Mutations at the interface between a nanobody and a glycerol operon regulator

The starting design is a 126-residue nanobody (VHH) that rests against helices and neighbouring strands of the glycerol operon regulatory protein of Paenibacillus larvae. The structures are models, and every verdict on binding is a prediction drawn from them, not a measurement. Residues are numbered sequentially along each chain, not by an antibody scheme.

Target, possibly one domain of the protein: MTKVVDNMLKTLEKSLDLLEHFTEETPSWGVRELAKKMGLSHSIVYRILATYKKRGYLRQNPDTKKYELGLKFWGFGRLVQVG

Starting nanobody: QVQLVESGGGLVQAGGSLRLSCAASGNLRDILSMGWYRQTPGSQRELVATIDYIDGKFAGNTNYVDSVKGRFTISGDNAKNTVYLQMSSLKPEDTAVYYCNLRKFDPSRGDAYDYWGQGTQVTVSS

In the nanobody's CDR1, Asp30 hydrogen-bonds to target His42, while Leu32 lies against target Ser43, Tyr46 and Arg47. Backbone hydrogen bonds link both Leu32 and CDR2's Tyr53 to that arginine. In CDR3, Arg103 hydrogen-bonds to target Tyr46, Ala112 rests on the same tyrosine, Phe105 covers target Val31, His42 and Tyr46, and Asp111 forms a salt bridge with target Lys65. Each mutant is made from and compared with the best design so far, the incumbent.

The first mutant combines I31R in CDR1 with G110I in CDR3, and it is a far poorer predicted binder. Originally, Ile31 grazes target Ser43 and Arg47, and Gly110 grazes target Gln60 and Lys65. The mutant cannot be placed with confidence. A positive charge near target Arg47 may be repelled, or a branched side chain may strain a loop that had a flexible glycine, but the pair does not distinguish these possibilities.

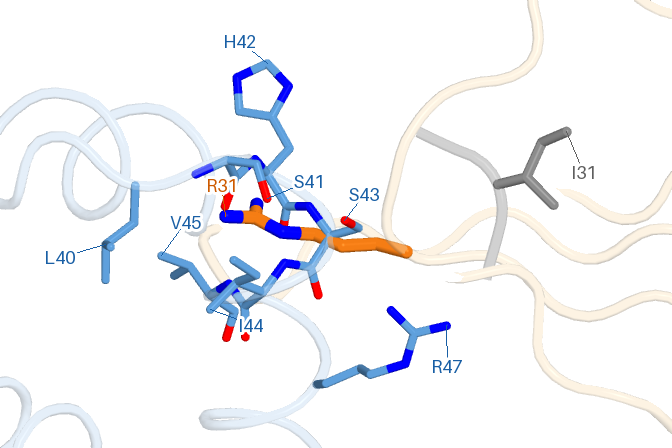
I31R laid onto the earlier pose beside target residues Leu40 to Val45 and Arg47, with the old side chain gray, the new one orange and the target blue. Throughout, dashed lines are the polar contacts of just the one model drawn; a bond that most other predictions lack is treated as absent in the text.

With D30A in CDR1 and R103N in CDR3, computed binding goes down. Alanine cannot make the hydrogen bond from Asp30 to target His42, and asparagine is probably too short to replace Arg103 at target Tyr46. No reliable pose emerges, and either loss could be responsible.

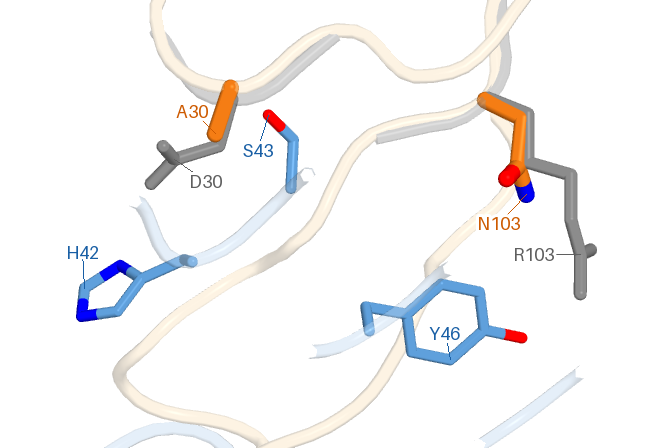
D30A and R103N laid onto the earlier pose, with target His42, Ser43 and Tyr46.

The CDR1 mutation I31L increases predicted affinity. Leucine brushes target Ser43 and Arg47 as lightly as isoleucine does, so the contacts do not explain the gain. Moving the side chain's branch away from the backbone may ease the loop's shape. This mutant becomes the incumbent.

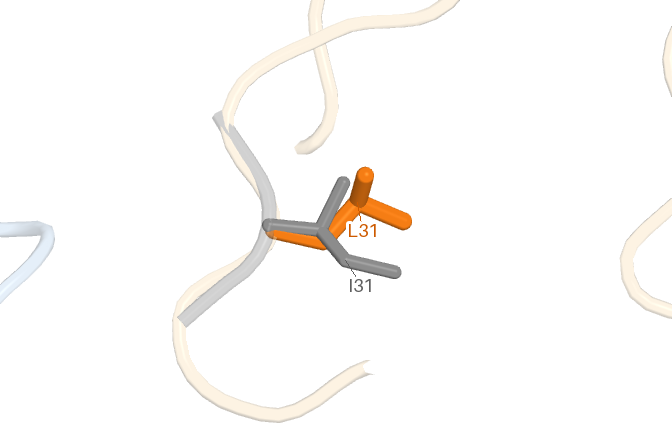
I31L, with no target residue close enough to be drawn.

D52A, in CDR2, is predicted to weaken binding. Both aspartate and alanine make only marginal contact with target Arg47. Charges attract without close packing, however, so the carboxylate may help by offsetting the arginine's positive charge. Asp52 stays.

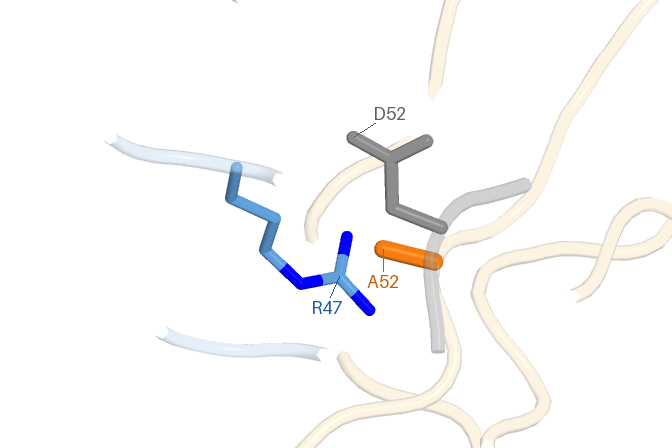
D52A beside target Arg47.

For I54W, also in CDR2, predicted binding is reduced. Isoleucine scarcely meets target Arg47, whereas tryptophan lies against it. Aromatic rings often pair well with arginine, but this one may disturb a residue already engaged by the nanobody's backbone. The added contact brings no predicted benefit, and Ile54 is retained.

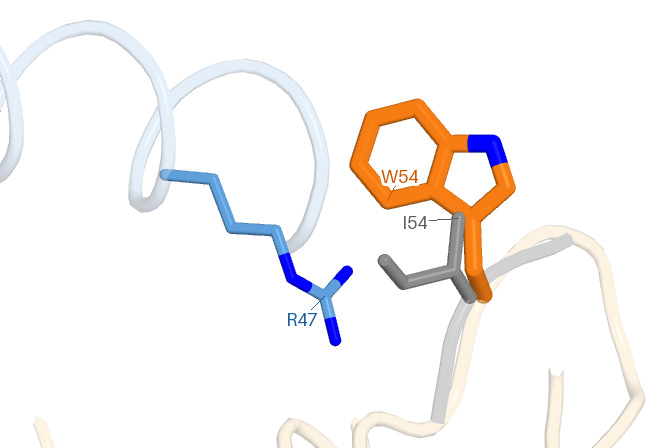
I54W beside target Arg47.

Carrying D106E and R109I in CDR3, the next mutant is a better predicted binder. Position 106 has no lasting target contact before or after, and position 109 only skims target Lys65 in either form. Removing a positive charge near that lysine could relieve repulsion, although the contacts show no cause and neither mutation is tested alone. Both are carried forward.

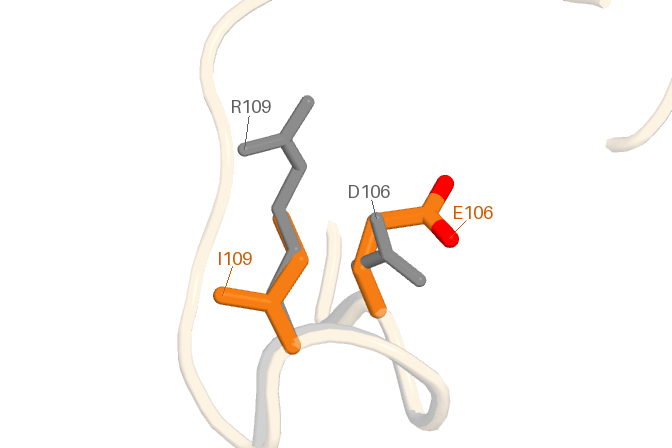
R109I and D106E, with no target residue close enough to be drawn.

When CDR3 receives D111Y, predicted affinity decreases sharply. Asp111 lies against target Lys65 and pairs with its charge. Tyrosine gives up that salt bridge and adds a bulky ring, a combination that plausibly explains why the complex no longer has a dependable pose.

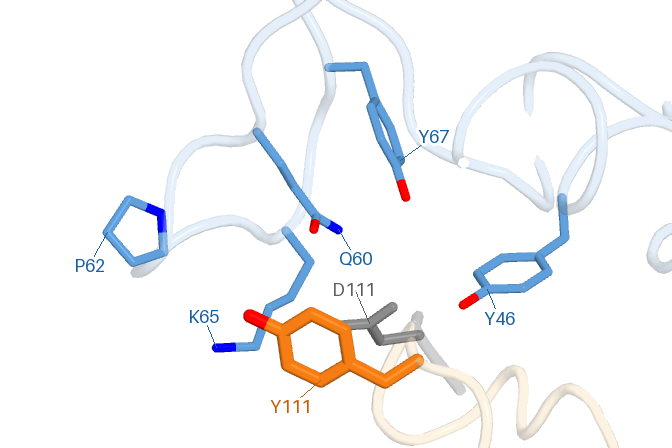
D111Y among target Tyr46, Gln60, Pro62, Lys65 and Tyr67.

R103E together with D111L, both in CDR3, sends computed binding far down. Glutamate reverses the charge of the residue that hydrogen-bonds to target Tyr46, and leucine cannot form a salt bridge with target Lys65. With two polar links altered at once and the placement left uncertain, their shares of the loss cannot be separated.

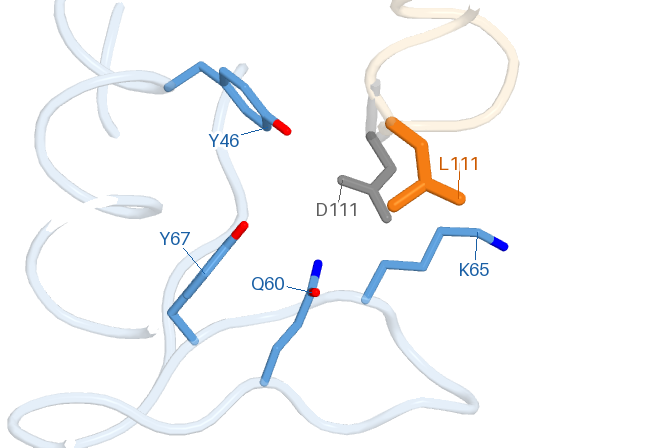
D111L among target Tyr46, Gln60, Lys65 and Tyr67.

R103V on its own is predicted to weaken binding greatly. Valine has neither the reach nor the hydrogen-bond donors with which arginine engages target Tyr46, and the modelling again settles on no convincing pose. This isolates Arg103 as important and suggests that its replacement contributes to the losses in both double mutants that alter it.

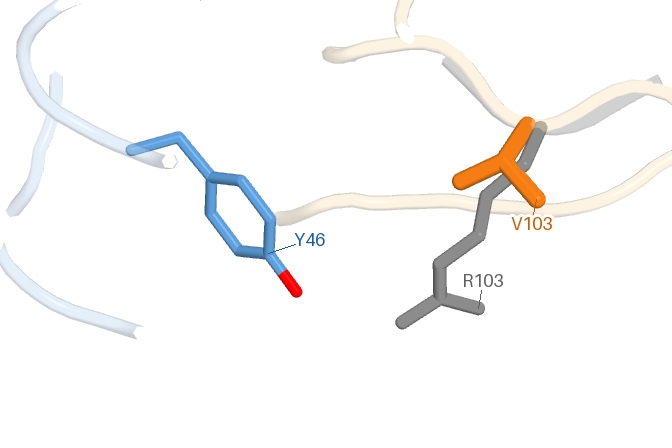
R103V laid onto the earlier pose, beside target Tyr46.

The CDR1 mutation L32I gives a poorer predicted binder. Isoleucine preserves the contact with target Tyr46 and the backbone hydrogen bond to target Arg47, but loses leucine's packing against Ser43 and Arg47. Since the two side chains are isomers, this part of the target helix appears to select for shape as well as hydrophobicity.

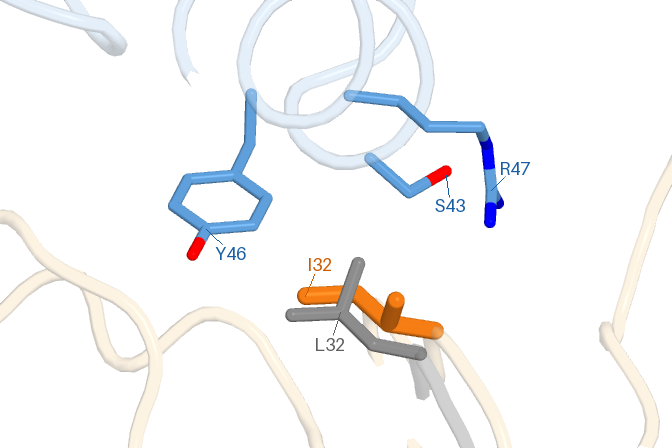
L32I against target Ser43, Tyr46 and Arg47.

With G110D in CDR3, predicted binding is improved. In the incumbent, glycine only brushes target Val31 and Lys65. Aspartate settles against target Gly30, Val31 and Arg32, hydrogen-bonds to the backbone of the latter two, and forms a salt bridge with Arg32. These residues lie where a loop enters a helix, and the free backbone NH groups at a helix's start are natural partners for a carboxylate, which probably accounts for the gain. Asp110 joins the incumbent.

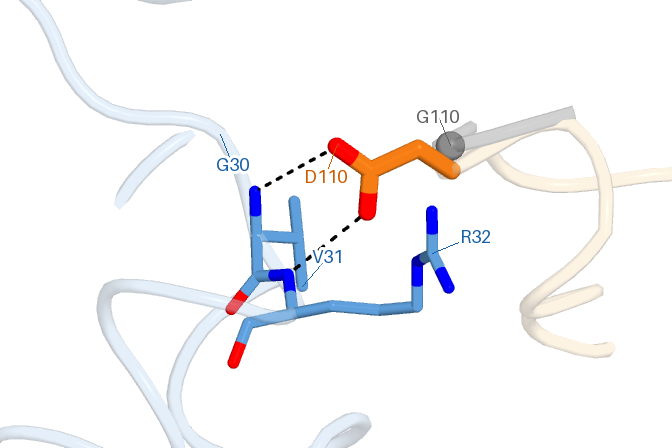
G110D beside target Gly30, Val31 and Arg32.

Combining L32R in CDR1 with Y53D in CDR2 makes predicted affinity decrease steeply. Both original residues have backbone hydrogen bonds to target Arg47, and Leu32 also packs along the helix that carries it. The mutant has no trustworthy pose. Putting a charge into leucine's close-fitting site next to a target arginine is a likely cause, though losing the tyrosine ring could also unsettle CDR2.

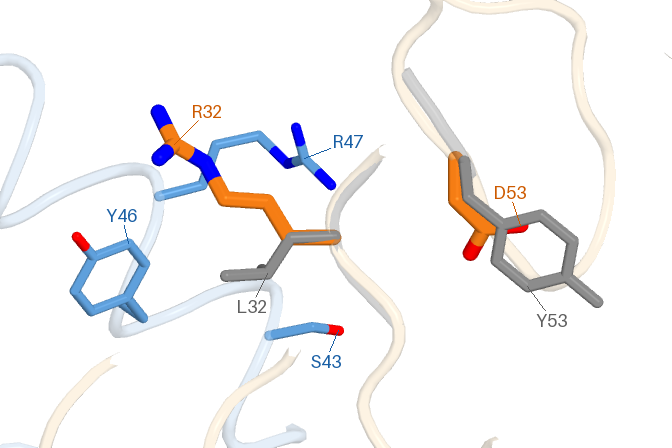
L32R and Y53D laid onto the earlier pose, with target Ser43, Tyr46 and Arg47.

After D30S in CDR1, predicted binding is essentially unchanged. The hydrogen bond and packing against target His42 give way to faint contact with His42 and Ser43. The bond thus seems dispensable in this background, which points tentatively to R103N as the greater liability in the earlier pairing with D30A. The incumbent keeps Asp30.

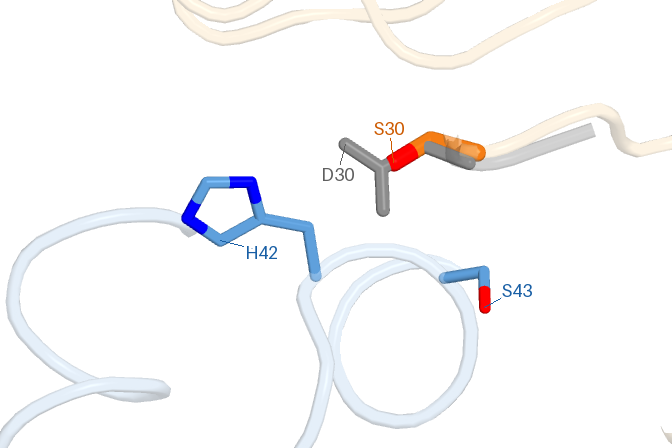
D30S beside target His42 and Ser43.

D110N, in CDR3, leaves computed binding about level. Asparagine gives up the salt bridge and the contacts with target Gly30 and Val31, but still lies against target Arg32 and hydrogen-bonds to its backbone. It also gains a hydrogen bond to target Glu33. A negative charge is apparently unnecessary if a polar group of similar reach engages this helix end. Asp110 remains in place.

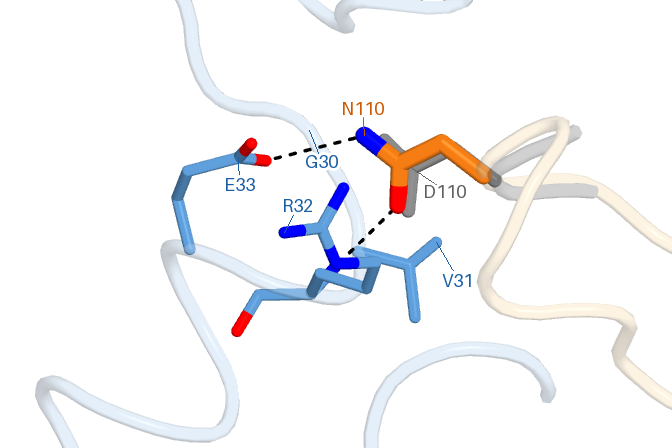
D110N with target Gly30, Val31, Arg32 and Glu33.

Made alone, the CDR3 mutation D111L is predicted to weaken binding. Leucine still rests on target Lys65, but the salt bridge is gone, and the nanobody's Phe105 and Asp110 both lose their packing against target Arg32. The charge pair may therefore help position the whole loop, something a nonpolar side chain of similar size does not achieve.

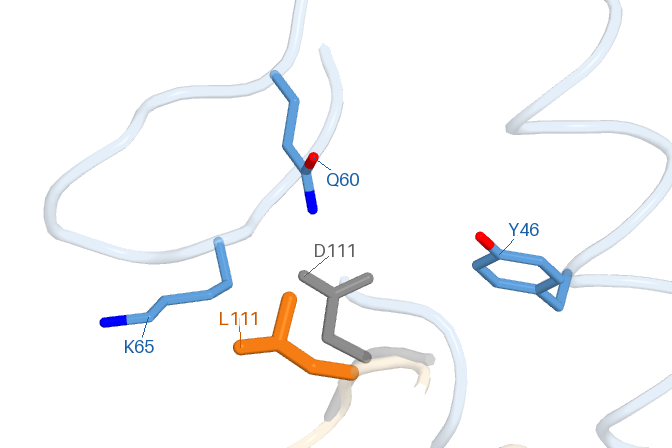
D111L with target Tyr46, Gln60 and Lys65.

The mutant with D30M in CDR1 and I54Y in CDR2 is a much poorer predicted binder. Methionine lies against target His42 without aspartate's hydrogen bond, while tyrosine only grazes target Thr11 and Arg47. These modest contact changes do not explain so large a loss. Serine also lacks that bond and is tolerated, so added bulk at either position is a more plausible cause, though neither mutation is isolated.

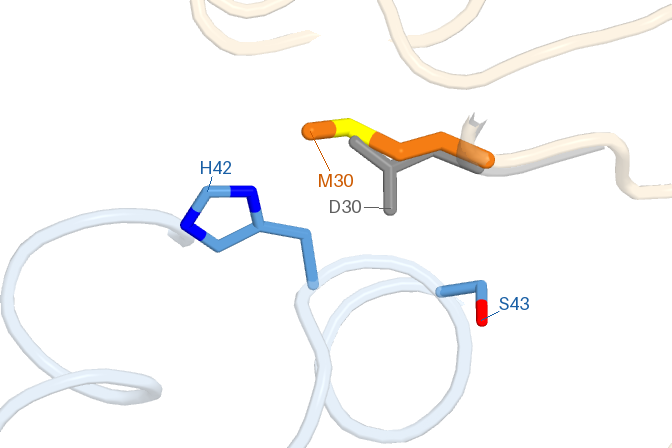
D30M beside target His42 and Ser43.

On introducing D110S into CDR3, computed binding goes down markedly. Serine loses all of aspartate's contacts with target Gly30, Val31 and Arg32 and lies against target Lys65 instead. Polarity alone seems insufficient: serine is presumably too short to reach the backbone that both aspartate and asparagine engage.

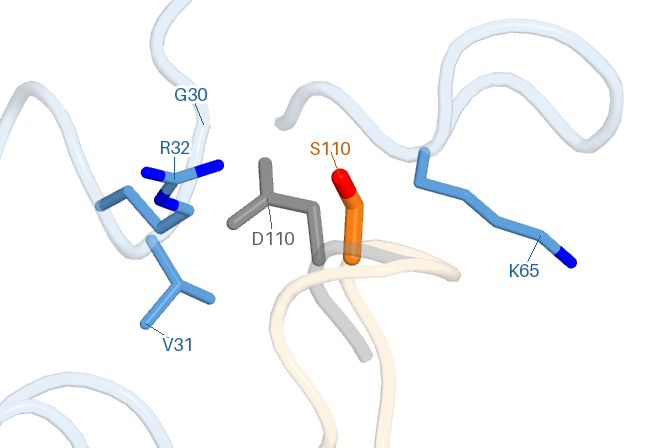
D110S with target Gly30, Val31, Arg32 and Lys65.

For L32W in CDR1, predicted binding is greatly reduced. Leucine fits among target Ser43, Tyr46 and Arg47, whereas the tryptophan mutant cannot be positioned reliably. The rigid double ring probably needs more room than this site offers.

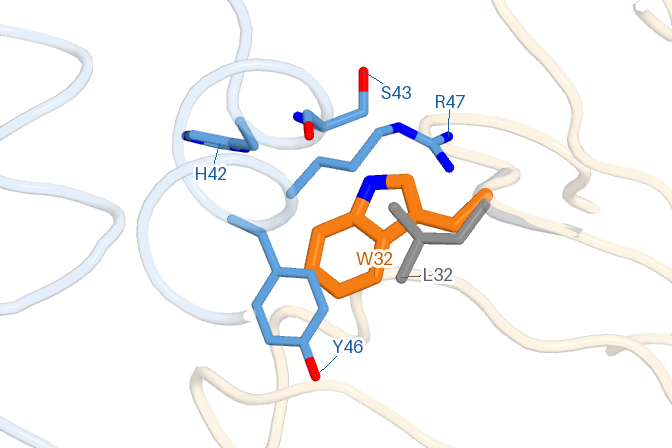
L32W laid onto the earlier pose, with target His42, Ser43, Tyr46 and Arg47.

With L32M at the same position, predicted affinity decreases. Like isoleucine, methionine retains the contact with target Tyr46 and the backbone hydrogen bond to Arg47 but no longer packs against Ser43 or Arg47. An unbranched, flexible chain apparently cannot fill the site as leucine's forked tip does, and Leu32 is kept.

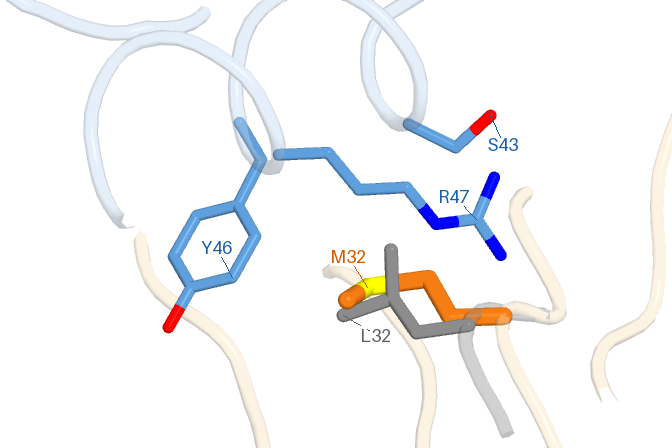
L32M against target Ser43, Tyr46 and Arg47.

The best design overall carries I31L, D106E, R109I and G110D, and it is a far better predicted binder than the starting nanobody. Its modelled interface, which is of moderate confidence, preserves the original contacts. In addition, Asp52 now forms a salt bridge with target Arg47, and Phe105, Pro107 and Asp110 gather around target Arg32, with Pro107 contributing a backbone hydrogen bond.

Final nanobody: QVQLVESGGGLVQAGGSLRLSCAASGNLRDLLSMGWYRQTPGSQRELVATIDYIDGKFAGNTNYVDSVKGRFTISGDNAKNTVYLQMSSLKPEDTAVYYCNLRKFEPSIDDAYDYWGQGTQVTVSS

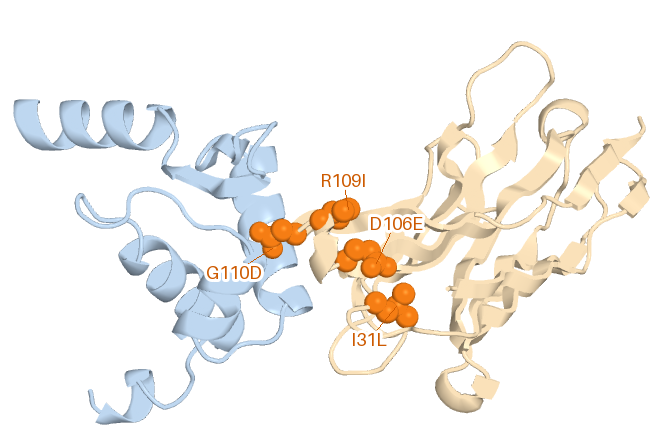
The whole final complex, with the target pale blue, the nanobody pale orange and the side chains that differ from the start as orange spheres.

The predictions favor a binder that fits closely around target Tyr46 and meets the surrounding basic residues with acidic or polar side chains. On the nanobody, this means leucine at 32 to span target Ser43, Tyr46 and Arg47, and arginine at 103 to hydrogen-bond to Tyr46. Aspartate is favored at 111 for target Lys65 and at 52 for target Arg47, while position 110 calls for aspartate or asparagine to reach the backbone of target Arg32. Phe105 and Ala112 also cover the target tyrosine, but their substitution is untested. At the margins, the predictions favor Leu31 and the pair Glu106 and Ile109, and accept either aspartate or serine at 30. They argue against reshaping or enlarging Leu32, replacing Arg103, removing the charge at 52 or 111, shortening the side chain at 110, and putting a large aromatic ring at 54.